# Designing an antibody against a DUF3662 domain, one swap at a time

The target is a DUF3662 domain-containing protein from Acanthopleuribacteraceae.

Target sequence: MFARFSKKPITIKELSEQVVRQVKRNAQTLMHRQVYYRYIEVFLSEADFEYWLPFRDQLIEQLKQELSRQIMNKDEPYQPVLDIFRAENNKTHISGGF

The starting binder is an antibody Fv, a heavy and a light variable domain, with each chain numbered sequentially from its first residue.

Starting design: VH: EVQLQQSGPVLVKPGASVKISCKASGYDFTEEKMHWVRQSNGKSLEWIGRIKPRRGRVSYKHNFKDKASLTVDKSSSTAYMELHSLTSEDSAVYYCARDNFKYWGQGTTLTVSS VL: QAVVTQESALTTSPGETVTLTCRSSTGAITEDDGANWVQEKPDHLFTGLIAGITTRVPGVPARFSGSLIGDKAALTITGAQTEDEAIYFCALYDDNHWVFGGGTKLTVL

Every structure here is computed, and so is every verdict on binding, which reflects how a structure prediction model scored the interface; nothing was measured.

## Heavy E32→F

The first variant swaps heavy E32, in CDR-H1, for phenylalanine, and it scores above the starting design. The glutamate formed a salt bridge with the target's R86. The phenylalanine instead packs against F49 and L53, two hydrophobic residues on a target helix. A greasy aromatic ring probably suits that patch better than a charged side chain does. The gain comes despite losses nearby: heavy K102 gives up its salt bridges with the target's E46 and E50. F32 is carried forward in the template.

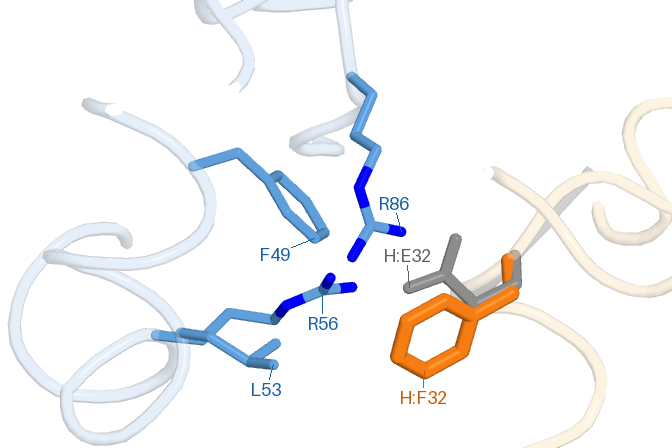
Heavy E32→F, with the old side chain in gray, the new one in orange and the target's F49, L53, R56 and R86 in blue. In every panel, a dashed line is a polar contact in that particular model; the discussion ignores those that don't recur across predictions.

## Light T55→V

Changing light T55, in CDR-L2, to valine puts the variant far below the template. The threonine packs against the target's E46, while the valine has no confidently predicted position. The two side chains are similar in size, but valine lacks the hydroxyl group, so lost polarity beside an acidic residue is a plausible reason. The contacts alone don't account for so large a drop. T55 stays.

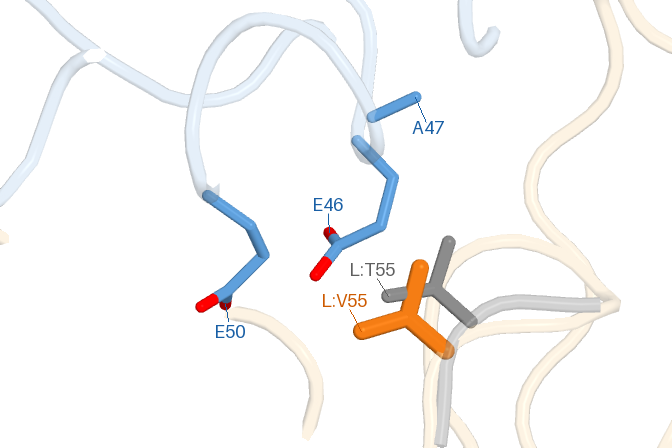
Light T55→V, modelled onto the template's pose, near the target's E46, A47 and E50.

## Heavy N100→L

Here heavy N100, in CDR-H3, becomes leucine, and the score falls far below the template's. The asparagine hydrogen-bonds to the target's E46 and packs against R86. Leucine cannot form that hydrogen bond, and the model no longer places it with confidence. A purely hydrophobic side chain is likely a poor match for two charged neighbors. The template keeps N100.

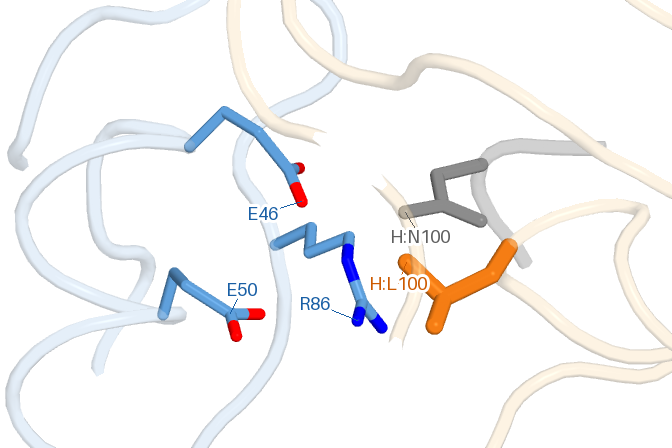
Heavy N100→L, with the target's E46, E50 and R86.

## Heavy D99→S

Next door in CDR-H3, heavy D99 is swapped for serine. This variant also lands far below the template. D99 forms a salt bridge with the target's R86; serine is polar but uncharged, so it cannot replace that pairing, and its placement is uncertain. Losing the negative charge opposite an arginine is the likely cost. The aspartate remains.

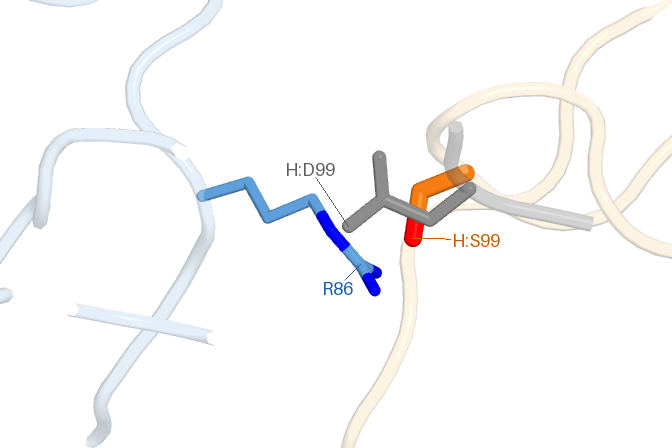
Heavy D99→S, modelled onto the template's pose, beside the target's R86.

## Heavy R57→S / light G34→A

This variant pairs a CDR-H2 swap, heavy R57 to serine, with a CDR-L1 swap, light G34 to alanine. Together they score below the template. R57 loses its salt bridge with the target's E41, and the serine finds no lasting partner. Light residue 34 makes only slight contact before and after, near the target's E88 and either N89 or N90. The lost salt bridge is the more visible change, but the pair was tried only together, so neither swap can be blamed. Both are dropped.

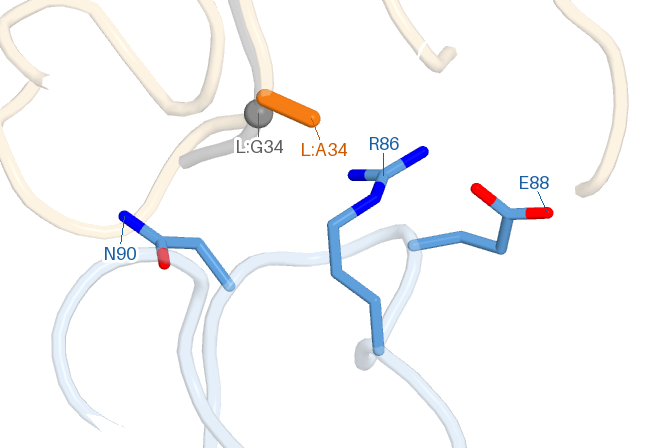
Light G34→A, with the target's R86, E88 and N90.

## Heavy R55→S / light Y93→K

Heavy R55, in CDR-H2, becomes serine while light Y93, in CDR-L3, becomes lysine. The result is far below the template. R55 lies against the target's Y39, and Y93 packs against E88 and N89; neither replacement is confidently placed. Serine is much shorter than arginine, and lysine gives up an aromatic ring, even though its positive charge might seem welcome near E88. Which loss matters more is unclear from this pair. The template is unchanged.

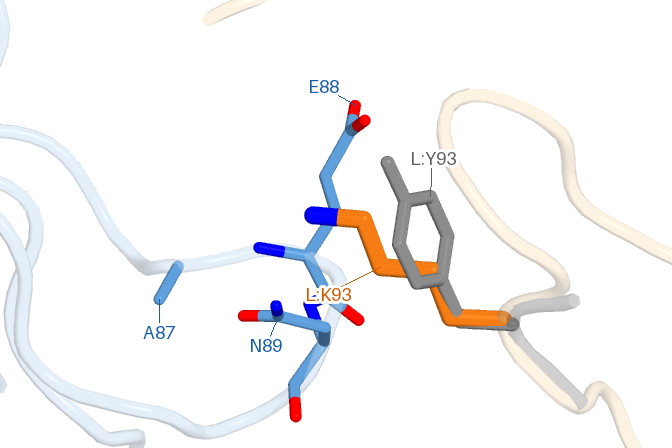
Light Y93→K, modelled onto the template's pose, near the target's A87, E88 and N89.

## Light Y93→I

Now light Y93 changes alone, to isoleucine, and the variant still falls far below the template. Surprisingly, the listed contacts are the same: isoleucine packs against the target's E88 and N89, just as tyrosine does. What differs is the side chain itself, which loses its aromatic ring and its hydroxyl. That may be why it fares so badly, but the contacts don't show it. Tyrosine stays.

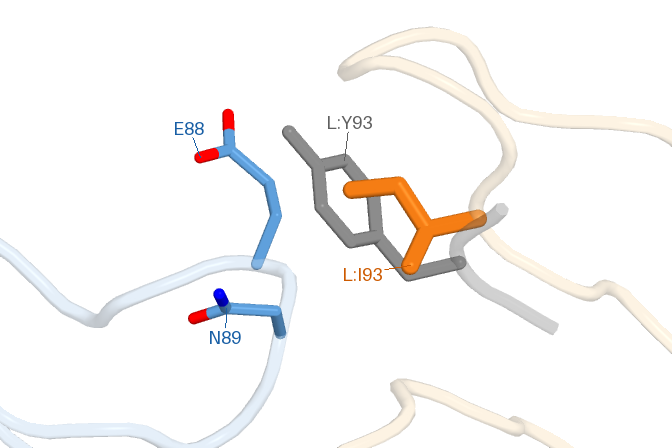
Light Y93→I, with the target's E88 and N89.

## Heavy E31→Y / heavy N100→Y

Two tyrosines go into the heavy chain, replacing E31 in CDR-H1 and N100 in CDR-H3. The variant scores far below the template. E31 had a salt bridge with the target's R56 but also sat close to D57, which carries the same negative charge. N100 had its hydrogen bond to E46 and its packing on R86. Neither tyrosine gets a confident position. Since the swaps arrive together, this result cannot say whether one or both are harmful. Neither is kept.

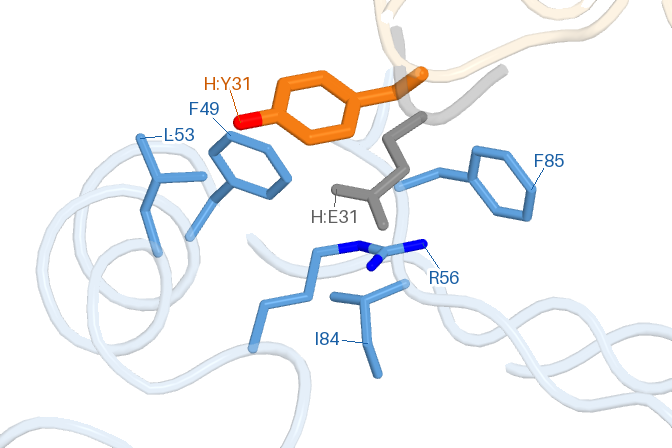
Heavy E31→Y, with the target's F49, L53, R56, I84 and F85.

## Heavy R55→S / light G52→H

Serine returns at heavy position 55, this time with light G52, in CDR-L2, changed to histidine. Again the score is far below the template's. The arginine's packing on the target's Y39 is gone, and G52, which only grazed E46 and N90, gives way to a histidine with no settled position. Glycine has no side chain, so the added bulk may be hard to fit, but the heavy-chain swap could equally be responsible. The template holds.

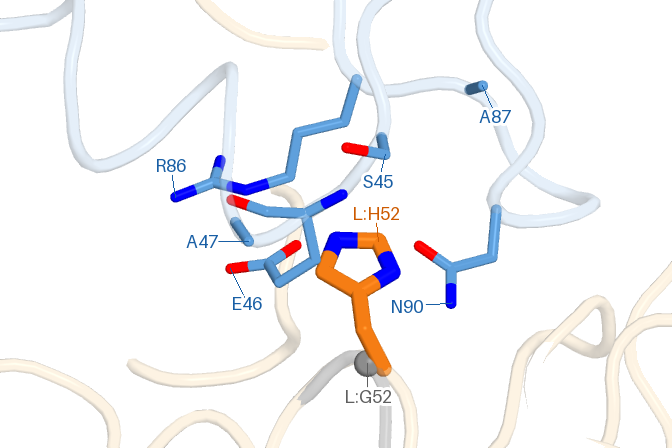
Light G52→H, modelled onto the template's pose, near the target's S45, E46, A47, R86, A87 and N90.

## Heavy R57→H / heavy N100→E

With heavy R57 changed to histidine and heavy N100 to glutamate, the variant scores about level with the template. Histidine loses the salt bridge with the target's E41, much as serine did. The glutamate packs against E88, an unfavorable neighbor of like charge, and no longer bonds to E46. Elsewhere, heavy K52 packs on E41 and heavy K102 forms a salt bridge with E46, which may offset the losses. With no clear gain, neither swap is adopted.

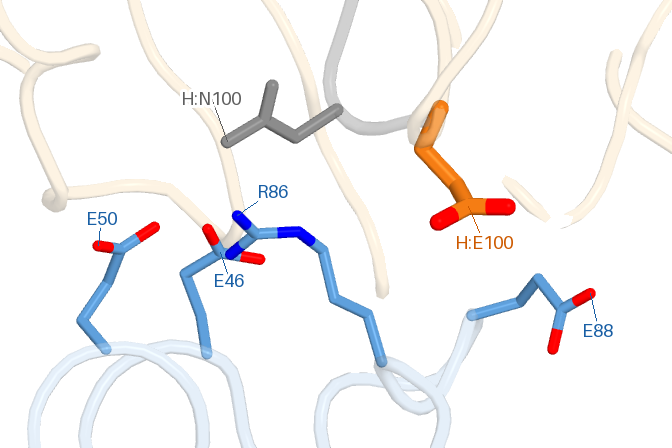
Heavy N100→E, with the target's E46, E50, R86 and E88.

## Heavy D99→L

Heavy D99 is tested again, now as leucine, and the score drops far below the template's. As with serine, the salt bridge to the target's R86 disappears and the new side chain has no confident placement. One replacement is small and polar, the other larger and hydrophobic; what they share is the missing negative charge, which fits the idea that R86 needs an acidic partner. D99 stays.

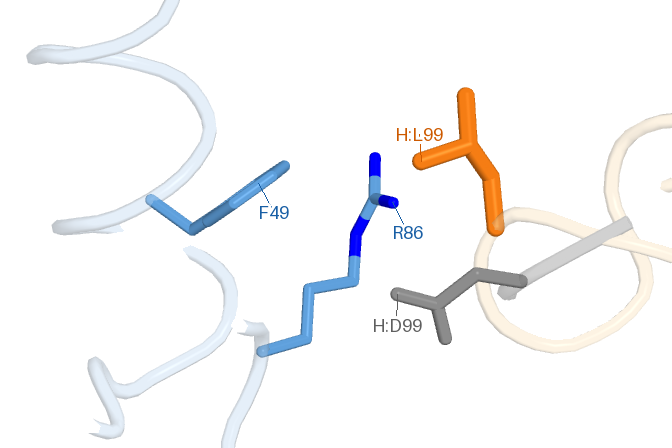
Heavy D99→L, modelled onto the template's pose, near the target's F49 and R86.

## Heavy E31→Y

Tyrosine at heavy position 31 now gets a trial by itself, and it scores far above the template. The salt bridge with the target's R56 is lost, but the tyrosine packs on R56 and L53 and hydrogen-bonds to D57. Replacing glutamate also removes a like-charge clash with D57, a likely part of the benefit. Light D32 gains contacts too: a hydrogen bond from its backbone to N89 and a salt bridge with K91. Y31 joins F32 in the template, and the earlier failure of the double tyrosine variant can't be pinned on this swap alone.

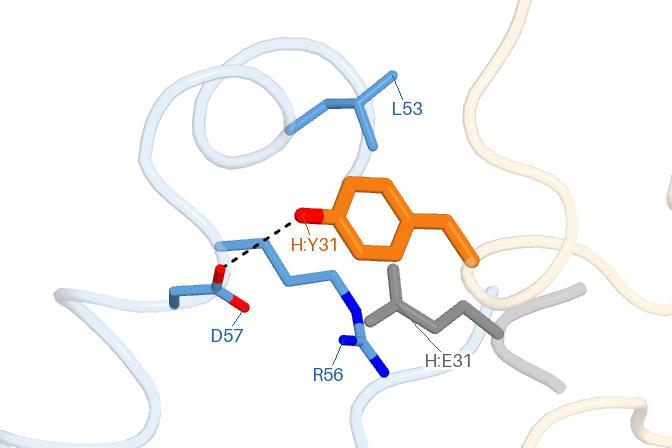
Heavy E31→Y, with the target's L53, R56 and D57.

## Heavy K33→R / heavy N100→P

Heavy K33, in CDR-H1, becomes arginine alongside proline at heavy N100. The variant scores far below the new template. Arginine keeps the salt bridge with the target's E88 and adds a side-chain hydrogen bond to the backbone of R86, though packing on F85 is lost. Proline still touches R86 but loses the hydrogen bond to E46. The whole pose shifts as well, so the local contacts tell only part of the story, and the pair leaves the blame open. Neither swap is retained.

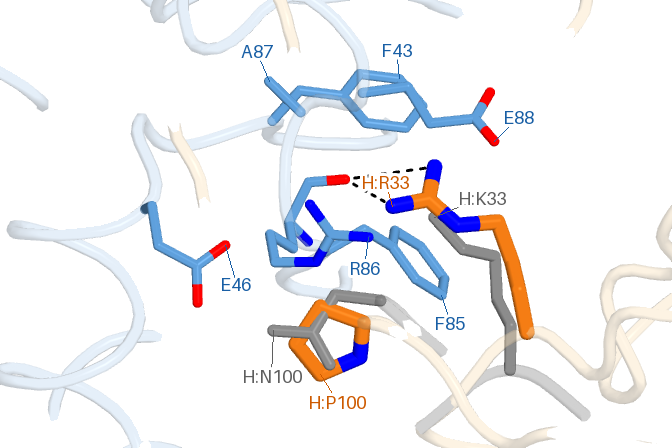
Heavy K33→R and heavy N100→P, with the target's F43, E46, F85, R86, A87 and E88.

## Heavy N100→P

Proline at heavy N100 alone is also far below the template, so this swap is damaging even without the change at K33. Packing on the target's R86 survives, while the hydrogen bond to E46 does not. Proline's side chain has no polar group to restore it, a likely part of the problem. Heavy R55 also loses a salt bridge with D83. Asparagine remains.

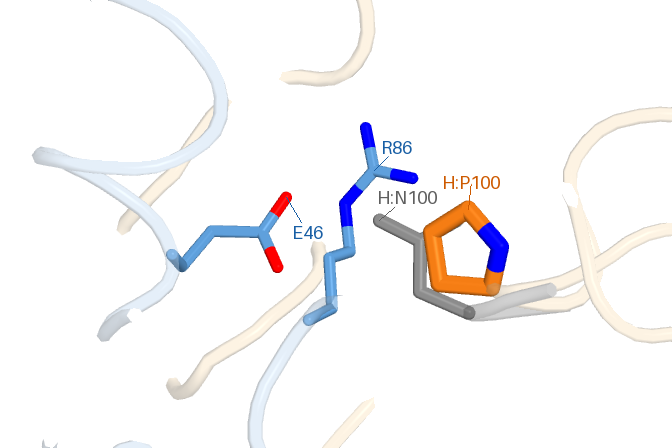
Heavy N100→P, with the target's E46 and R86.

## Light T55→R

Arginine at light position 55 scores below the template, a plain drop. In the current template, T55 packs on the target's E46 and hydrogen-bonds to N90. The arginine packs on E46 and A47 but loses the bond to N90. Its positive charge near a glutamate looks attractive on paper, yet the much larger side chain may disturb its surroundings: heavy Y31 loses its packing on L53, and light D32 loses its backbone bond to N89. Threonine is kept.

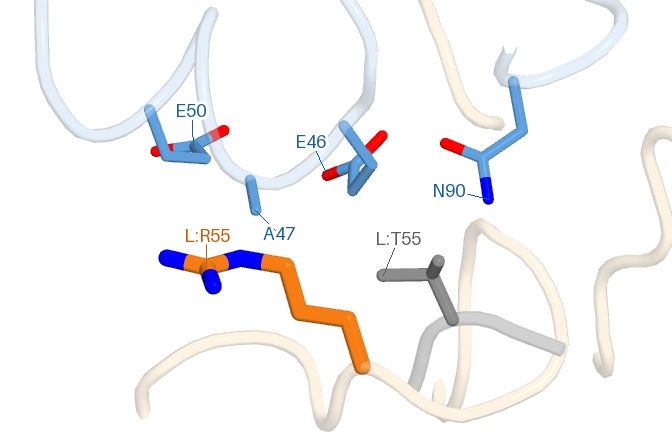
Light T55→R, with the target's E46, A47, E50 and N90.

## Heavy K33→M / heavy R54→P

Heavy K33 becomes methionine and heavy R54, in CDR-H2, becomes proline. The combination scores above the template. Methionine gives up lysine's salt bridge with the target's E88 but packs on both F85 and E88, while heavy R50 takes up a salt bridge with E88. At position 54, arginine's salt bridge with D83 goes, as does its like-charge closeness to R56; proline packs on D83 and F85. Trading charge for hydrophobic contact around F85 may explain the gain, though the two swaps can't be separated. Both enter the template.

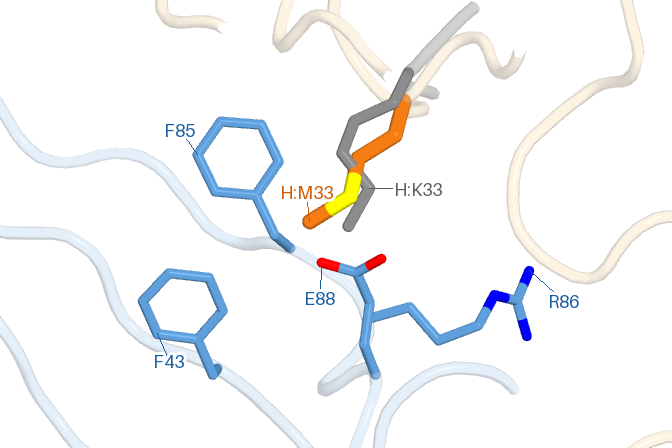
Heavy K33→M, with the target's F43, F85, R86 and E88.

## Light D32→G

Removing the side chain of light D32, in CDR-L1, by changing it to glycine leaves the score about where it was. The aspartate only skims the target's N89 and K91, and the glycine makes similarly slight contact with N89, N90 and K91. A side chain that contributes so little can probably be lost at little cost. The template keeps D32.

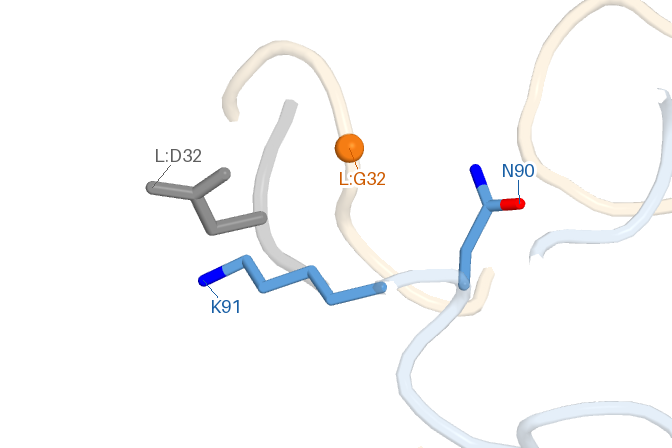
Light D32→G, with the target's N90 and K91.

## Heavy N100→Y / light P58→F

Tyrosine comes back at heavy N100, joined by phenylalanine in place of light P58 in CDR-L2. The variant scores far below the template. Tyrosine still packs on the target's R86 but loses the hydrogen bond to E46. P58 packs on E50, whereas the phenylalanine only brushes E46. Heavy R55 also leaves Y39 for V81. The loss at position 100 resembles the one seen with proline, but P58→F may contribute too. Neither swap is carried forward.

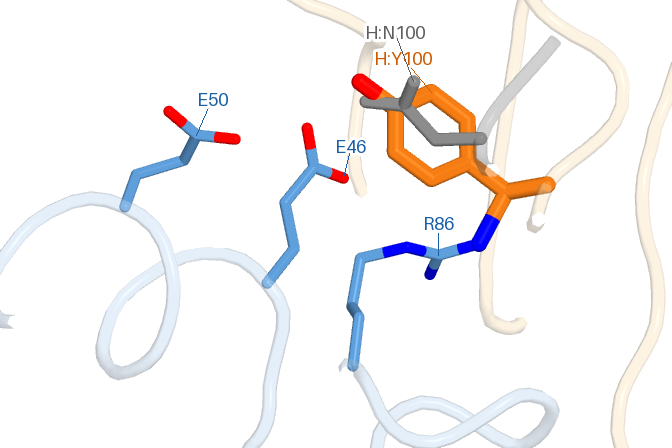
Heavy N100→Y, with the target's E46, E50 and R86.

## The best design

The best design overall is the template carrying heavy E31→Y, E32→F, K33→M and R54→P. It scores far above the starting antibody, and its interface is predicted with confidence.

Final design: VH: EVQLQQSGPVLVKPGASVKISCKASGYDFTYFMMHWVRQSNGKSLEWIGRIKPPRGRVSYKHNFKDKASLTVDKSSSTAYMELHSLTSEDSAVYYCARDNFKYWGQGTTLTVSS VL: QAVVTQESALTTSPGETVTLTCRSSTGAITEDDGANWVQEKPDHLFTGLIAGITTRVPGVPARFSGSLIGDKAALTITGAQTEDEAIYFCALYDDNHWVFGGGTKLTVL

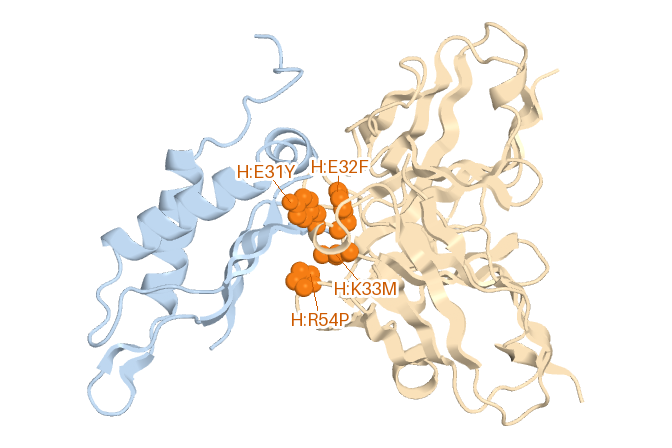
The whole final complex, with the target in pale blue, the binder in pale orange and the side chains that differ from the start as orange spheres.

## What this target wants from a binder

The predictions favor a heavy chain that mixes aromatic and hydrophobic packing with a few well-placed polar contacts. In CDR-H1, a tyrosine at position 31 suits the target's R56 and D57, and a phenylalanine at 32 suits F49 and L53. Around F85, methionine at 33 and proline at 54 look favorable, but only as a pair.

In CDR-H3, keep an acidic residue at 99 to face R86: both uncharged replacements fared far worse. At 100, asparagine is the safest choice. Leucine and proline each failed alone, and tyrosine failed in two combinations; glutamate held level, but only alongside another swap. Heavy R55 seems worth keeping against Y39, though serine there was never tested by itself. Heavy R57 is less clear, since losing its salt bridge accompanied both a worse score and a level one.

On the light chain, the predictions favor tyrosine at 93 by E88 and N89, and threonine at 55 by E46 and N90. Glycine at 52 is a cautious choice, as histidine was tried only with a second change. Position 32 appears tolerant.

What to avoid is an acidic side chain crowding D57, a greasy one in place of N100, or the loss of D99's charge. The wider lesson is that a salt bridge is not always worth preserving: the one at D99 appears essential, while those at heavy 31 and 32 gave way to better-scoring aromatic contacts.